User: This site mixes oily side chains, acidic groups and exposed strand backbone, so a binder has to cover the nonpolar parts while finding partners for the polar ones. The target is a bacterial AsnC/Lrp transcription regulator protein containing a ligand binding domain, and the design is a 93-residue minibinder.

Target: MSNRAYILIDVLPGRTSDVVKVLHDIPKITTVDSCWEKPDIIIVVEAQNQDALTQLVLSRVHEIDGVAKTDIHLVYRLKDNTAA

Starting binder: HLTPEEAEAALLRGIALQYGDEALAVVRFFRKAVADPGMSRRRKRRLVDFARVQLKKLEEYYEIAKRNGPEKEARQFERNLEEWRELIERLAQ

Co-folded model of the target and the binder:
């Protein structure tokens, strides 16, 4: 089961551009969006399982210089509907 | 087929189950962090900051699971929260 999540990121003042550049270098991140208000950055990640997702966030994203706070929001799937 | 009430209950059950799995994954990561003698104090502090924010969110989802999900999944969630609180204390020293 693949795990998709939105990661909400707050950065230290003036660090948004630096953090965005680092985020673009991480292959599992599919989307990077900076925001006018909190959170400063929203990213979308996809991982093979929950352990891989957690490892990516805590080892790579949370450790980026300039990142103050990270918050994981899992994407919920309503059901396995393949008929469409 | 499901009534609207049954569909909502199934949705909330799925949310509770998925967040239980997230809590377990983070607990595994924190066990490694607690055991790592080479991890800097700064990195430990940053993990504690993450864990405290996450704990508040997980407590909210635990209440949803307790009200709406199967008891087995709610109990697993509760055990993960208890371990999470313990690991925060160890890292925060």
């Amino acid at each position: 089961m693949s795990n998709r999540a939105y990661i909400l990121i707050d950065v230290l003042p003036g660090r948004t551009s630096d953090v965005v550049k680092v985020l673009h270098d991480i292959p599992k991140i599919t989307t990077v969006d900076s925001c006018w208000e909190k959170p400063d950055i929203i990213i979308v990640v996809e991982a093979q399982n929950q352990d891989a997702l957690t490892q990516l966030v805590l080892s790579r994203v949370h450790e980026i210089d300039g990142v103050a706070k990270t918050d994981i929001h899992l994407v919920y799937r309503l059901k396995d509907n393949t008929a469409a | 087929h499901l009534t609207p009430e049954e569909a909502e209950a199934a949705l909330l059950r799925g949310i509770a189950l998925q967040y239980g799995d997230e809590a377990l994954a983070v607990v595994r990561f924190f066990r490694k962090a607690v055991a790592d003698p080479g991890m800097s104090r700064r990195r430990k502090r940053r993990l504690v900051d993450f864990a405290r924010v996450q704990l508040k969110k997980l407590e909210e989802y635990y209440e949803i699971a307790k009200r709406n999900g199967p008891e087995k999944e709610a109990r697993q969630f509760e055990r993960n929260l208890e371990e999470w609180r313990e690991l925060i204390e160890r890292l925060a020293q």

How are variants judged?

Expert: Each is compared with the current lead, the best design so far. All structures and binding effects are computed, with none measured.

User: Is the variant with valine in place of Phe50 a better binder than the start?

Expert: No, it is predicted to be far poorer. Phe50, on the binder's second helix, rests against target Leu58, His62, Thr70 and Ile72. The variant has no reliable placement, and valine is probably too small to span that patch between helix and strand.

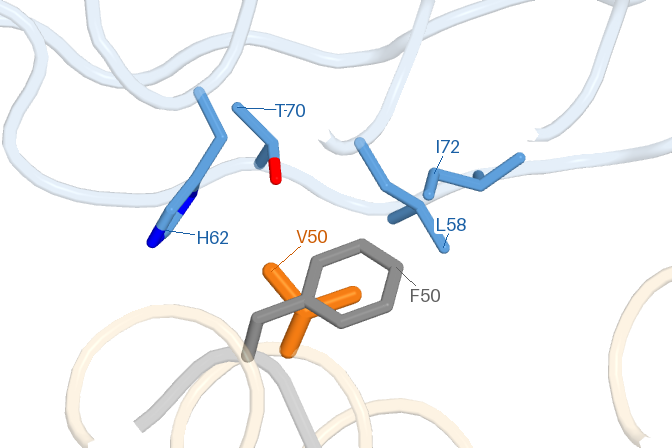
Valine (orange) in place of Phe50 (gray), with target Leu58, His62, Thr70 and Ile72 (blue). Each close-up shows one of several predicted models, with close polar atoms joined by dashes; the text follows the consensus of the predictions, so the two can differ.

User: Do arginine in place of Leu11, tyrosine in place of Leu47 and leucine in place of Val53 compromise binding?

Expert: Yes, they compromise predicted binding. The original residues touch target Tyr76 and Leu78, Leu58, and Lys69, respectively. The new arrangement is uncertain, and no single swap can be blamed.

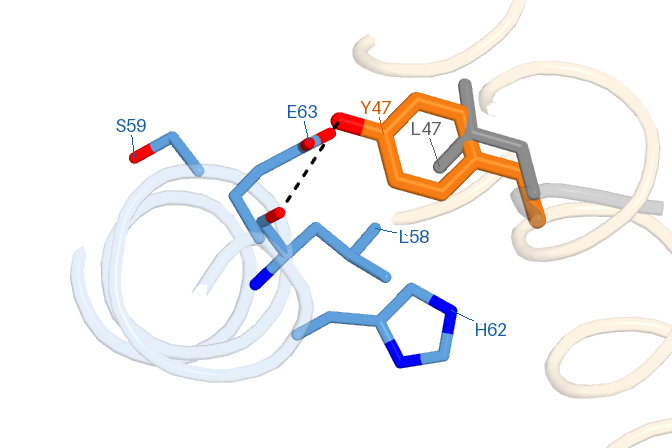
Tyrosine in place of Leu47, with target Leu58, Ser59, His62 and Glu63.

User: What happens with leucine in place of Glu22?

Expert: Predicted binding improves, making this the current lead. Both side chains reach from the first helix to target Ile72 and Leu74, nonpolar neighbours that presumably suit leucine better than a carboxylate. Binder Phe29 also gains contact with target Thr54, and binder Val53 with target Asp71.

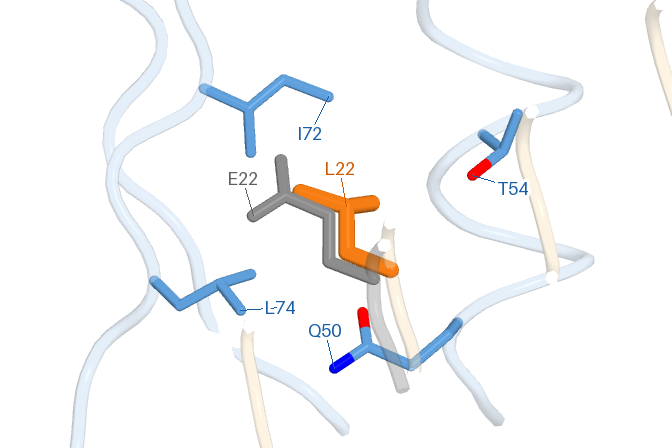
Leucine in place of Glu22, with target Gln50, Thr54, Ile72 and Leu74.

User: Are leucine in place of Phe29, threonine in place of Arg43 and valine in place of Leu47 bad news?

Expert: Yes, very bad news for modelled binding. In the lead, these positions cover target Thr54, Gln55 and Leu58 and form a salt bridge to target Glu63. Shrinking all three may loosen the hold on that helix, though the variant's placement is unresolved.

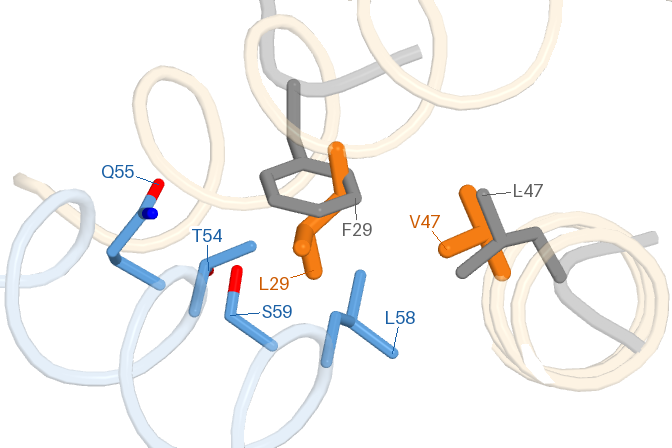
Leucine in place of Phe29 and valine in place of Leu47, overlaid on the earlier pose, with target Thr54, Gln55 and Leu58.

User: Consider isoleucine in place of Val26. Does it raise, lower or preserve binding?

Expert: It preserves predicted binding and is not carried forward. Valine rests on target Thr54, while isoleucine only grazes it, so the extra carbon seems to add nothing.

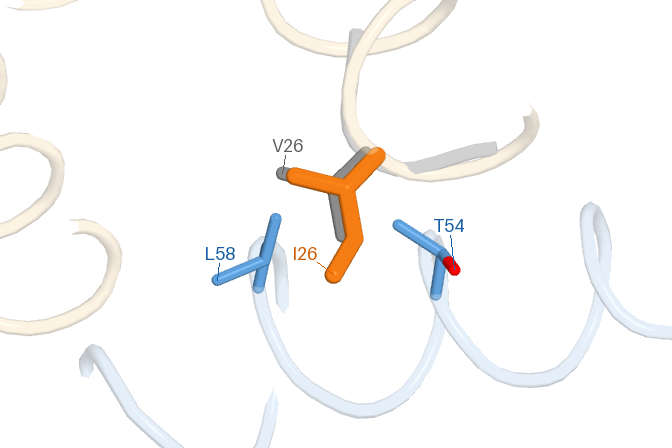
Isoleucine in place of Val26, with target Thr54 and Leu58.

User: Does histidine in place of Arg43 make a better binder?

Expert: No, a much poorer one is predicted, with no dependable docking. Arg43, on the second helix, lies against target Glu63 and pairs with its charge. Histidine is shorter and mostly neutral, so it probably cannot do the same.

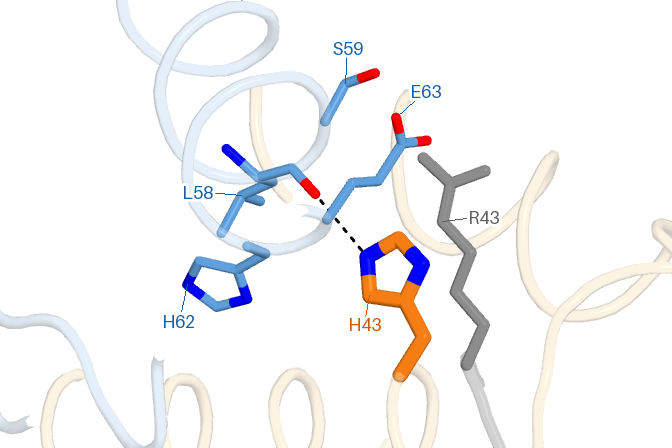
Histidine in place of Arg43, with target Ser59, His62 and Glu63.

User: Does valine in place of Phe29 compromise binding?

Expert: Yes, computed binding suffers. The ring, on the first helix, covers target Thr54, Gln55 and Leu58, whereas valine reaches only Leu58. A new contact between binder Arg46 and target Glu63 apparently cannot offset the lost coverage.

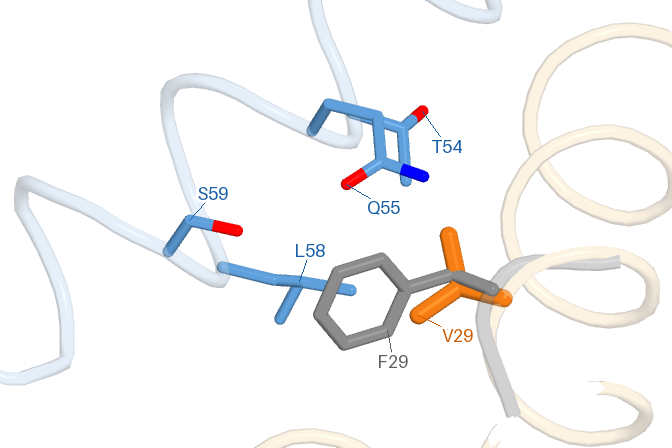
Valine in place of Phe29, with target Thr54, Gln55 and Leu58.

User: What happens with isoleucine in place of Phe50?

Expert: Binding is expected to deteriorate sharply, and no clear pose emerges. Isoleucine is just as oily, which suggests that the patch between target Leu58 and Ile72 needs a ring's breadth.

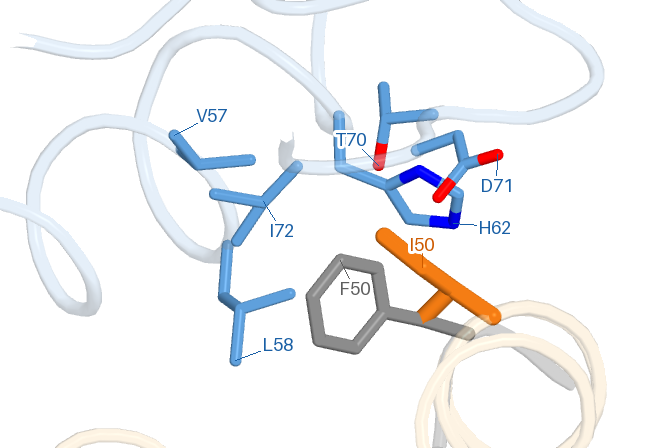
Isoleucine in place of Phe50, with target Leu58, His62, Thr70 and Ile72.

User: Is tryptophan in place of Arg46 bad news?

Expert: Yes, the predicted loss is large. From the second helix, Arg46 hydrogen-bonds to the backbone of target His62 and Val67 and forms a salt bridge with target Glu63. The variant's contacts are uncertain, but a rigid, neutral ring is unlikely to reproduce that network.

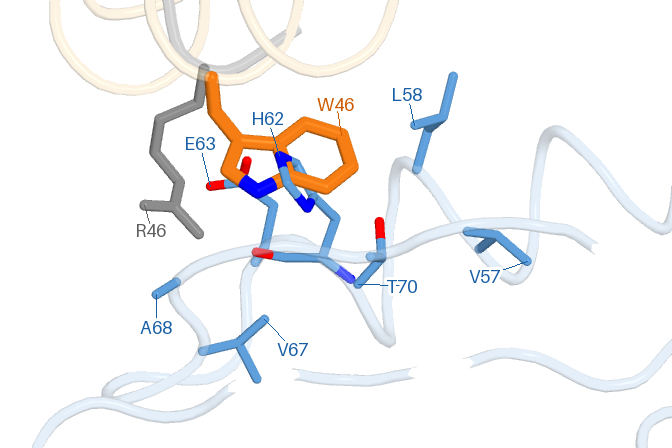
Tryptophan in place of Arg46, overlaid on the earlier pose, with target His62, Glu63 and Val67.

User: Consider isoleucine in place of Gln18, glutamate in place of Arg28 and valine in place of Phe50. Do they raise, lower or preserve binding?

Expert: They lower predicted binding greatly, leaving no trustworthy pose. Gln18 only skims the target, but Arg28 pairs with target Asp51, which glutamate could repel. Valine at binder position 50 is very damaging alone in the starting design, so it may suffice here.

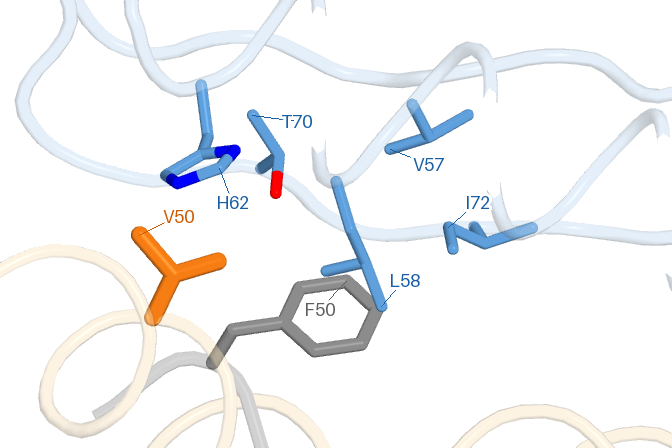
Valine in place of Phe50, with target Leu58, His62, Thr70 and Ile72.

User: Is the variant with glycine in place of Gln18, tyrosine in place of Ala25 and histidine in place of Arg28 a better binder?

Expert: No, it is modelled as far poorer, with its position unsettled. Ala25 sits against target Gln50 and Asp51, where tyrosine may not fit. Histidine may forfeit the salt bridge to Asp51, and glycine can weaken a helix, but these effects cannot be separated.

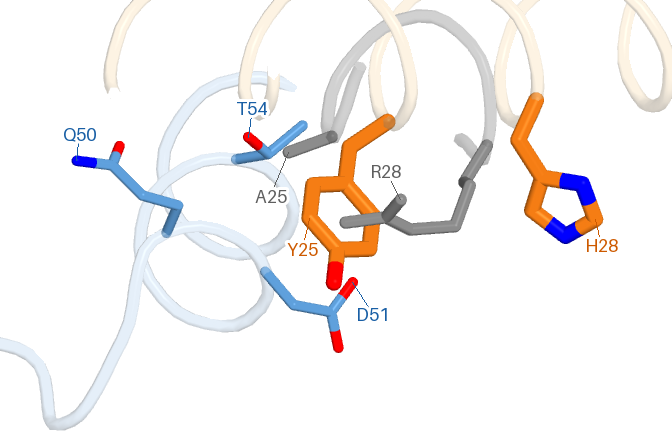
Tyrosine in place of Ala25 and histidine in place of Arg28, with target Gln50, Asp51 and Thr54.

User: Does tryptophan in place of Phe50 compromise binding?

Expert: No, it is a large predicted improvement and joins Leu22 in the current lead. Tryptophan keeps contact with target Leu58 and His62 and adds hydrogen bonds to the backbone and side chain of target Thr70. A broad ring bearing an NH donor seems to suit this partly polar patch, even though packing against target Ile72 fades here and binder Ile15 and Val53 lose their contacts.

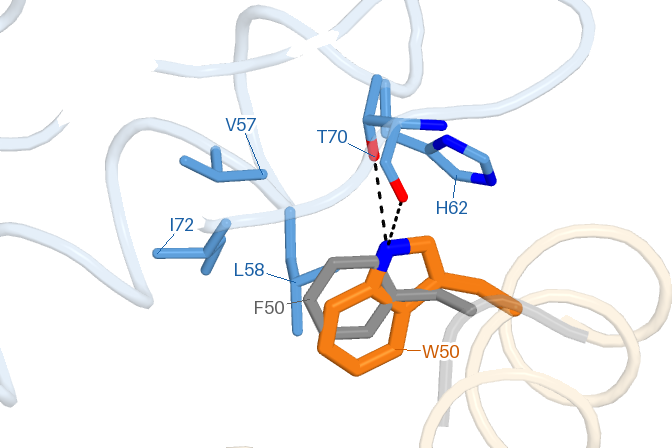
Tryptophan in place of Phe50, with target Leu58, His62, Thr70 and Ile72.

User: What happens with proline in place of Phe29?

Expert: Modelled binding deteriorates severely, and the binder cannot be placed reliably. Proline probably both gives up the coverage of target Thr54, Gln55 and Leu58 and distorts the binder's first helix.

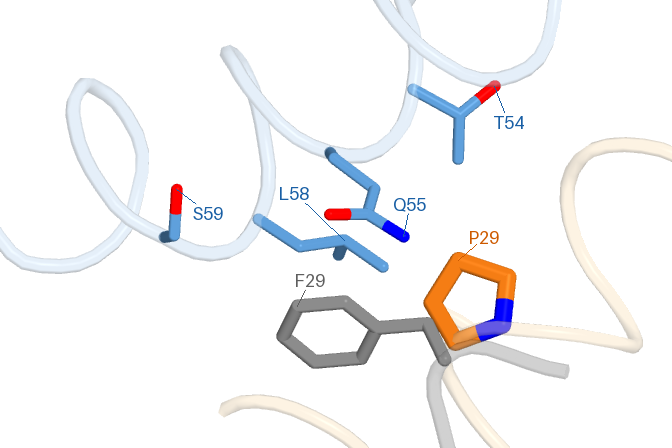
Proline in place of Phe29, with target Thr54, Gln55 and Leu58.

User: Is arginine in place of Leu11 bad news by itself?

Expert: No, the prediction is neither good nor bad, and the lead keeps leucine. Either residue leans on target Tyr76, arginine perhaps through its long carbon stem. This hints that the earlier loss involving this swap comes from binder position 47 or 53, although the background differs.

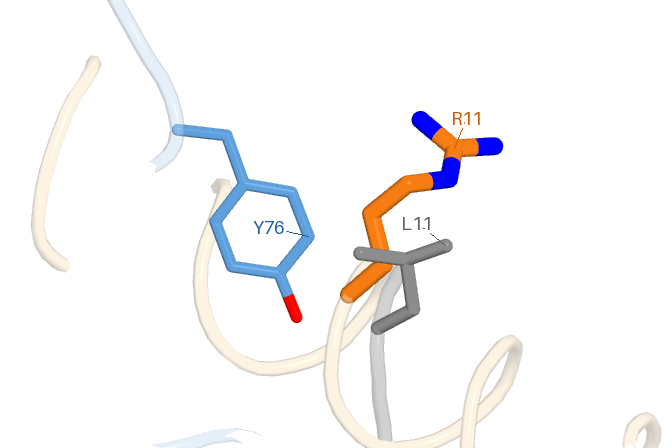
Arginine in place of Leu11, with target Tyr76.

User: Consider valine in place of Leu22, isoleucine in place of Phe29 and phenylalanine in place of Gln54. Do they raise, lower or preserve binding?

Expert: They lower computed binding steeply. Val22 keeps target Leu74 but trades Ile72 for Gln50, Ile29 meets the same residues as the ring, and Phe54 loses glutamine's hydrogen bond to target Asp71. Despite some new packing elsewhere, smaller side chains and the missing bond may each contribute.

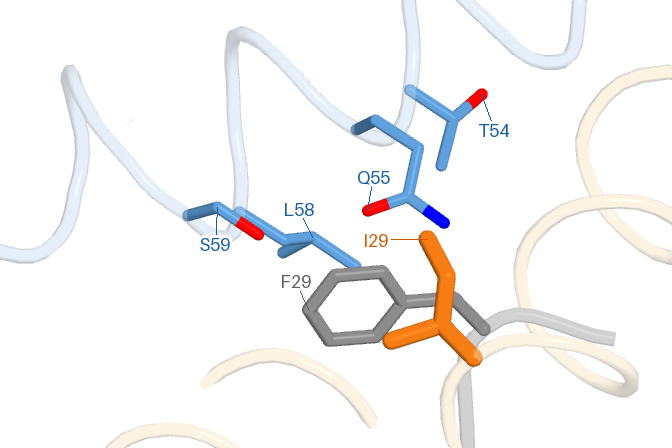
Isoleucine in place of Phe29, with target Thr54, Gln55 and Leu58.

User: Do isoleucine in place of Val26, glycine in place of Glu60 and tyrosine in place of Asn68 make a better binder?

Expert: Yes, a better one is predicted, and all three enter the current lead. Binder position 26 still only brushes target Thr54, and positions 60 and 68, on the second helix, have no lasting target contact before or after. Binder Ile15 regains target Tyr76, but the contacts do not really explain the gain or single out a swap.

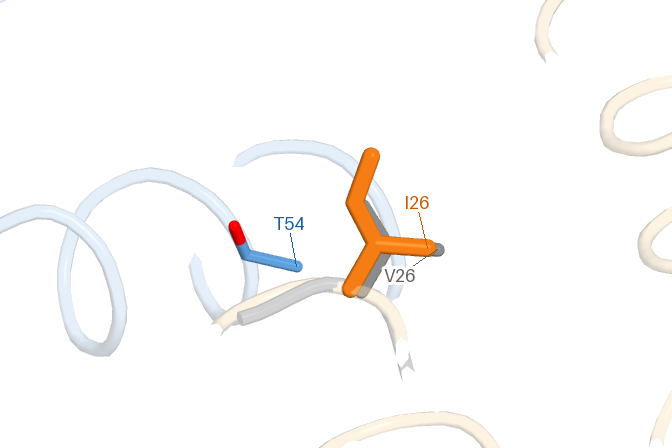
Isoleucine in place of Val26, with target Thr54.

User: Do asparagine in place of Asp21, threonine in place of Ile26 and glutamate in place of Lys57 compromise binding?

Expert: Yes, they badly compromise predicted binding. The first two positions remain marginal contacts. Lys57 forms a salt bridge with target Asp71 and bonds to the backbone of target Ile72, whereas glutamate sets a like charge beside Asp71. Binder Gln54 also loses its bond there. Repulsion is a plausible cause, though that swap is not isolated.

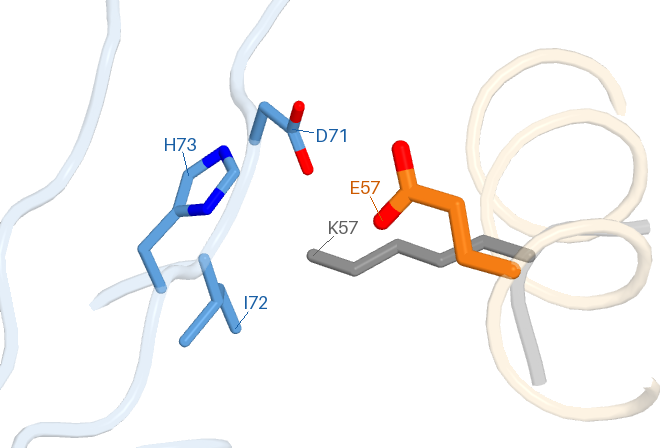
Glutamate in place of Lys57, with target Asp71, Ile72 and His73.

User: What happens with leucine in place of Ala25?

Expert: Binding is expected to deteriorate greatly. Leucine adds target Thr54 to alanine's contacts with Gln50 and Asp51, and a few contacts appear elsewhere. However, binder Arg28, Phe29 and Leu47 lose target Asp51, Thr54 and Leu58, respectively, suggesting that the bulk pushes them off the target's helix.

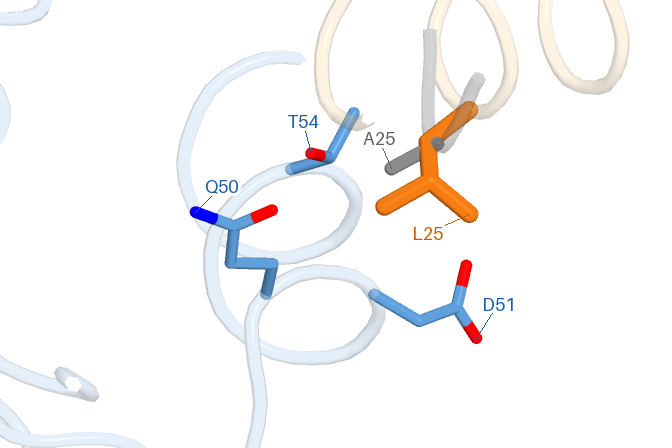
Leucine in place of Ala25, with target Gln50, Asp51 and Thr54.

User: Which design ranks best overall?

Expert: The one with leucine in place of Glu22, isoleucine in place of Val26, tryptophan in place of Phe50, glycine in place of Glu60 and tyrosine in place of Asn68. It is predicted to bind far better than the start, with a confidently modelled interface.

Its sequence: HLTPEEAEAALLRGIALQYGDLALAIVRFFRKAVADPGMSRRRKRRLVDWARVQLKKLEGYYEIAKRYGPEKEARQFERNLEEWRELIERLAQ

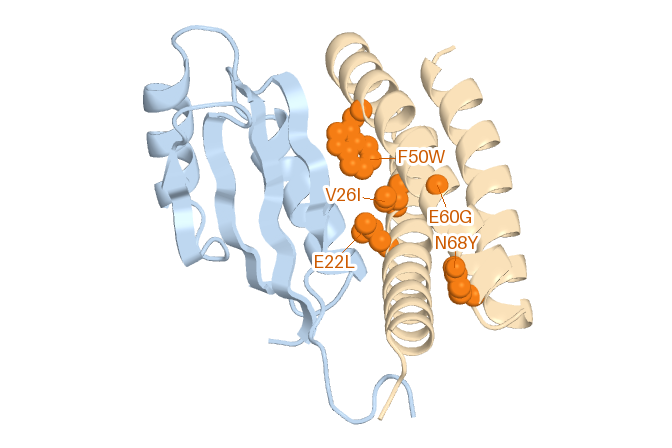
The whole final complex, with the target pale blue, the binder pale orange and side chains that differ from the start as orange spheres.

User: What does this target want from a binder?

Expert: The predictions favor a core of tryptophan at binder position 50, bonding to target Thr70; phenylalanine at 29, covering the target helix around Leu58; and leucine at 22, against target Ile72 and Leu74.

Around it, they favor arginines at binder positions 43 and 46, facing target Glu63 and the nearby backbone. With less direct evidence, they also favor binder Arg28 opposite target Asp51, and binder Gln54 and Lys57 opposite target Asp71. Binder positions 11 and 26 appear more tolerant.

On the binder, the predictions argue against small aliphatic residues at 29 or 50, proline at 29, bulk at 25, rings at 43 or 46, and acidic side chains facing the target's aspartates or its oily strand residues.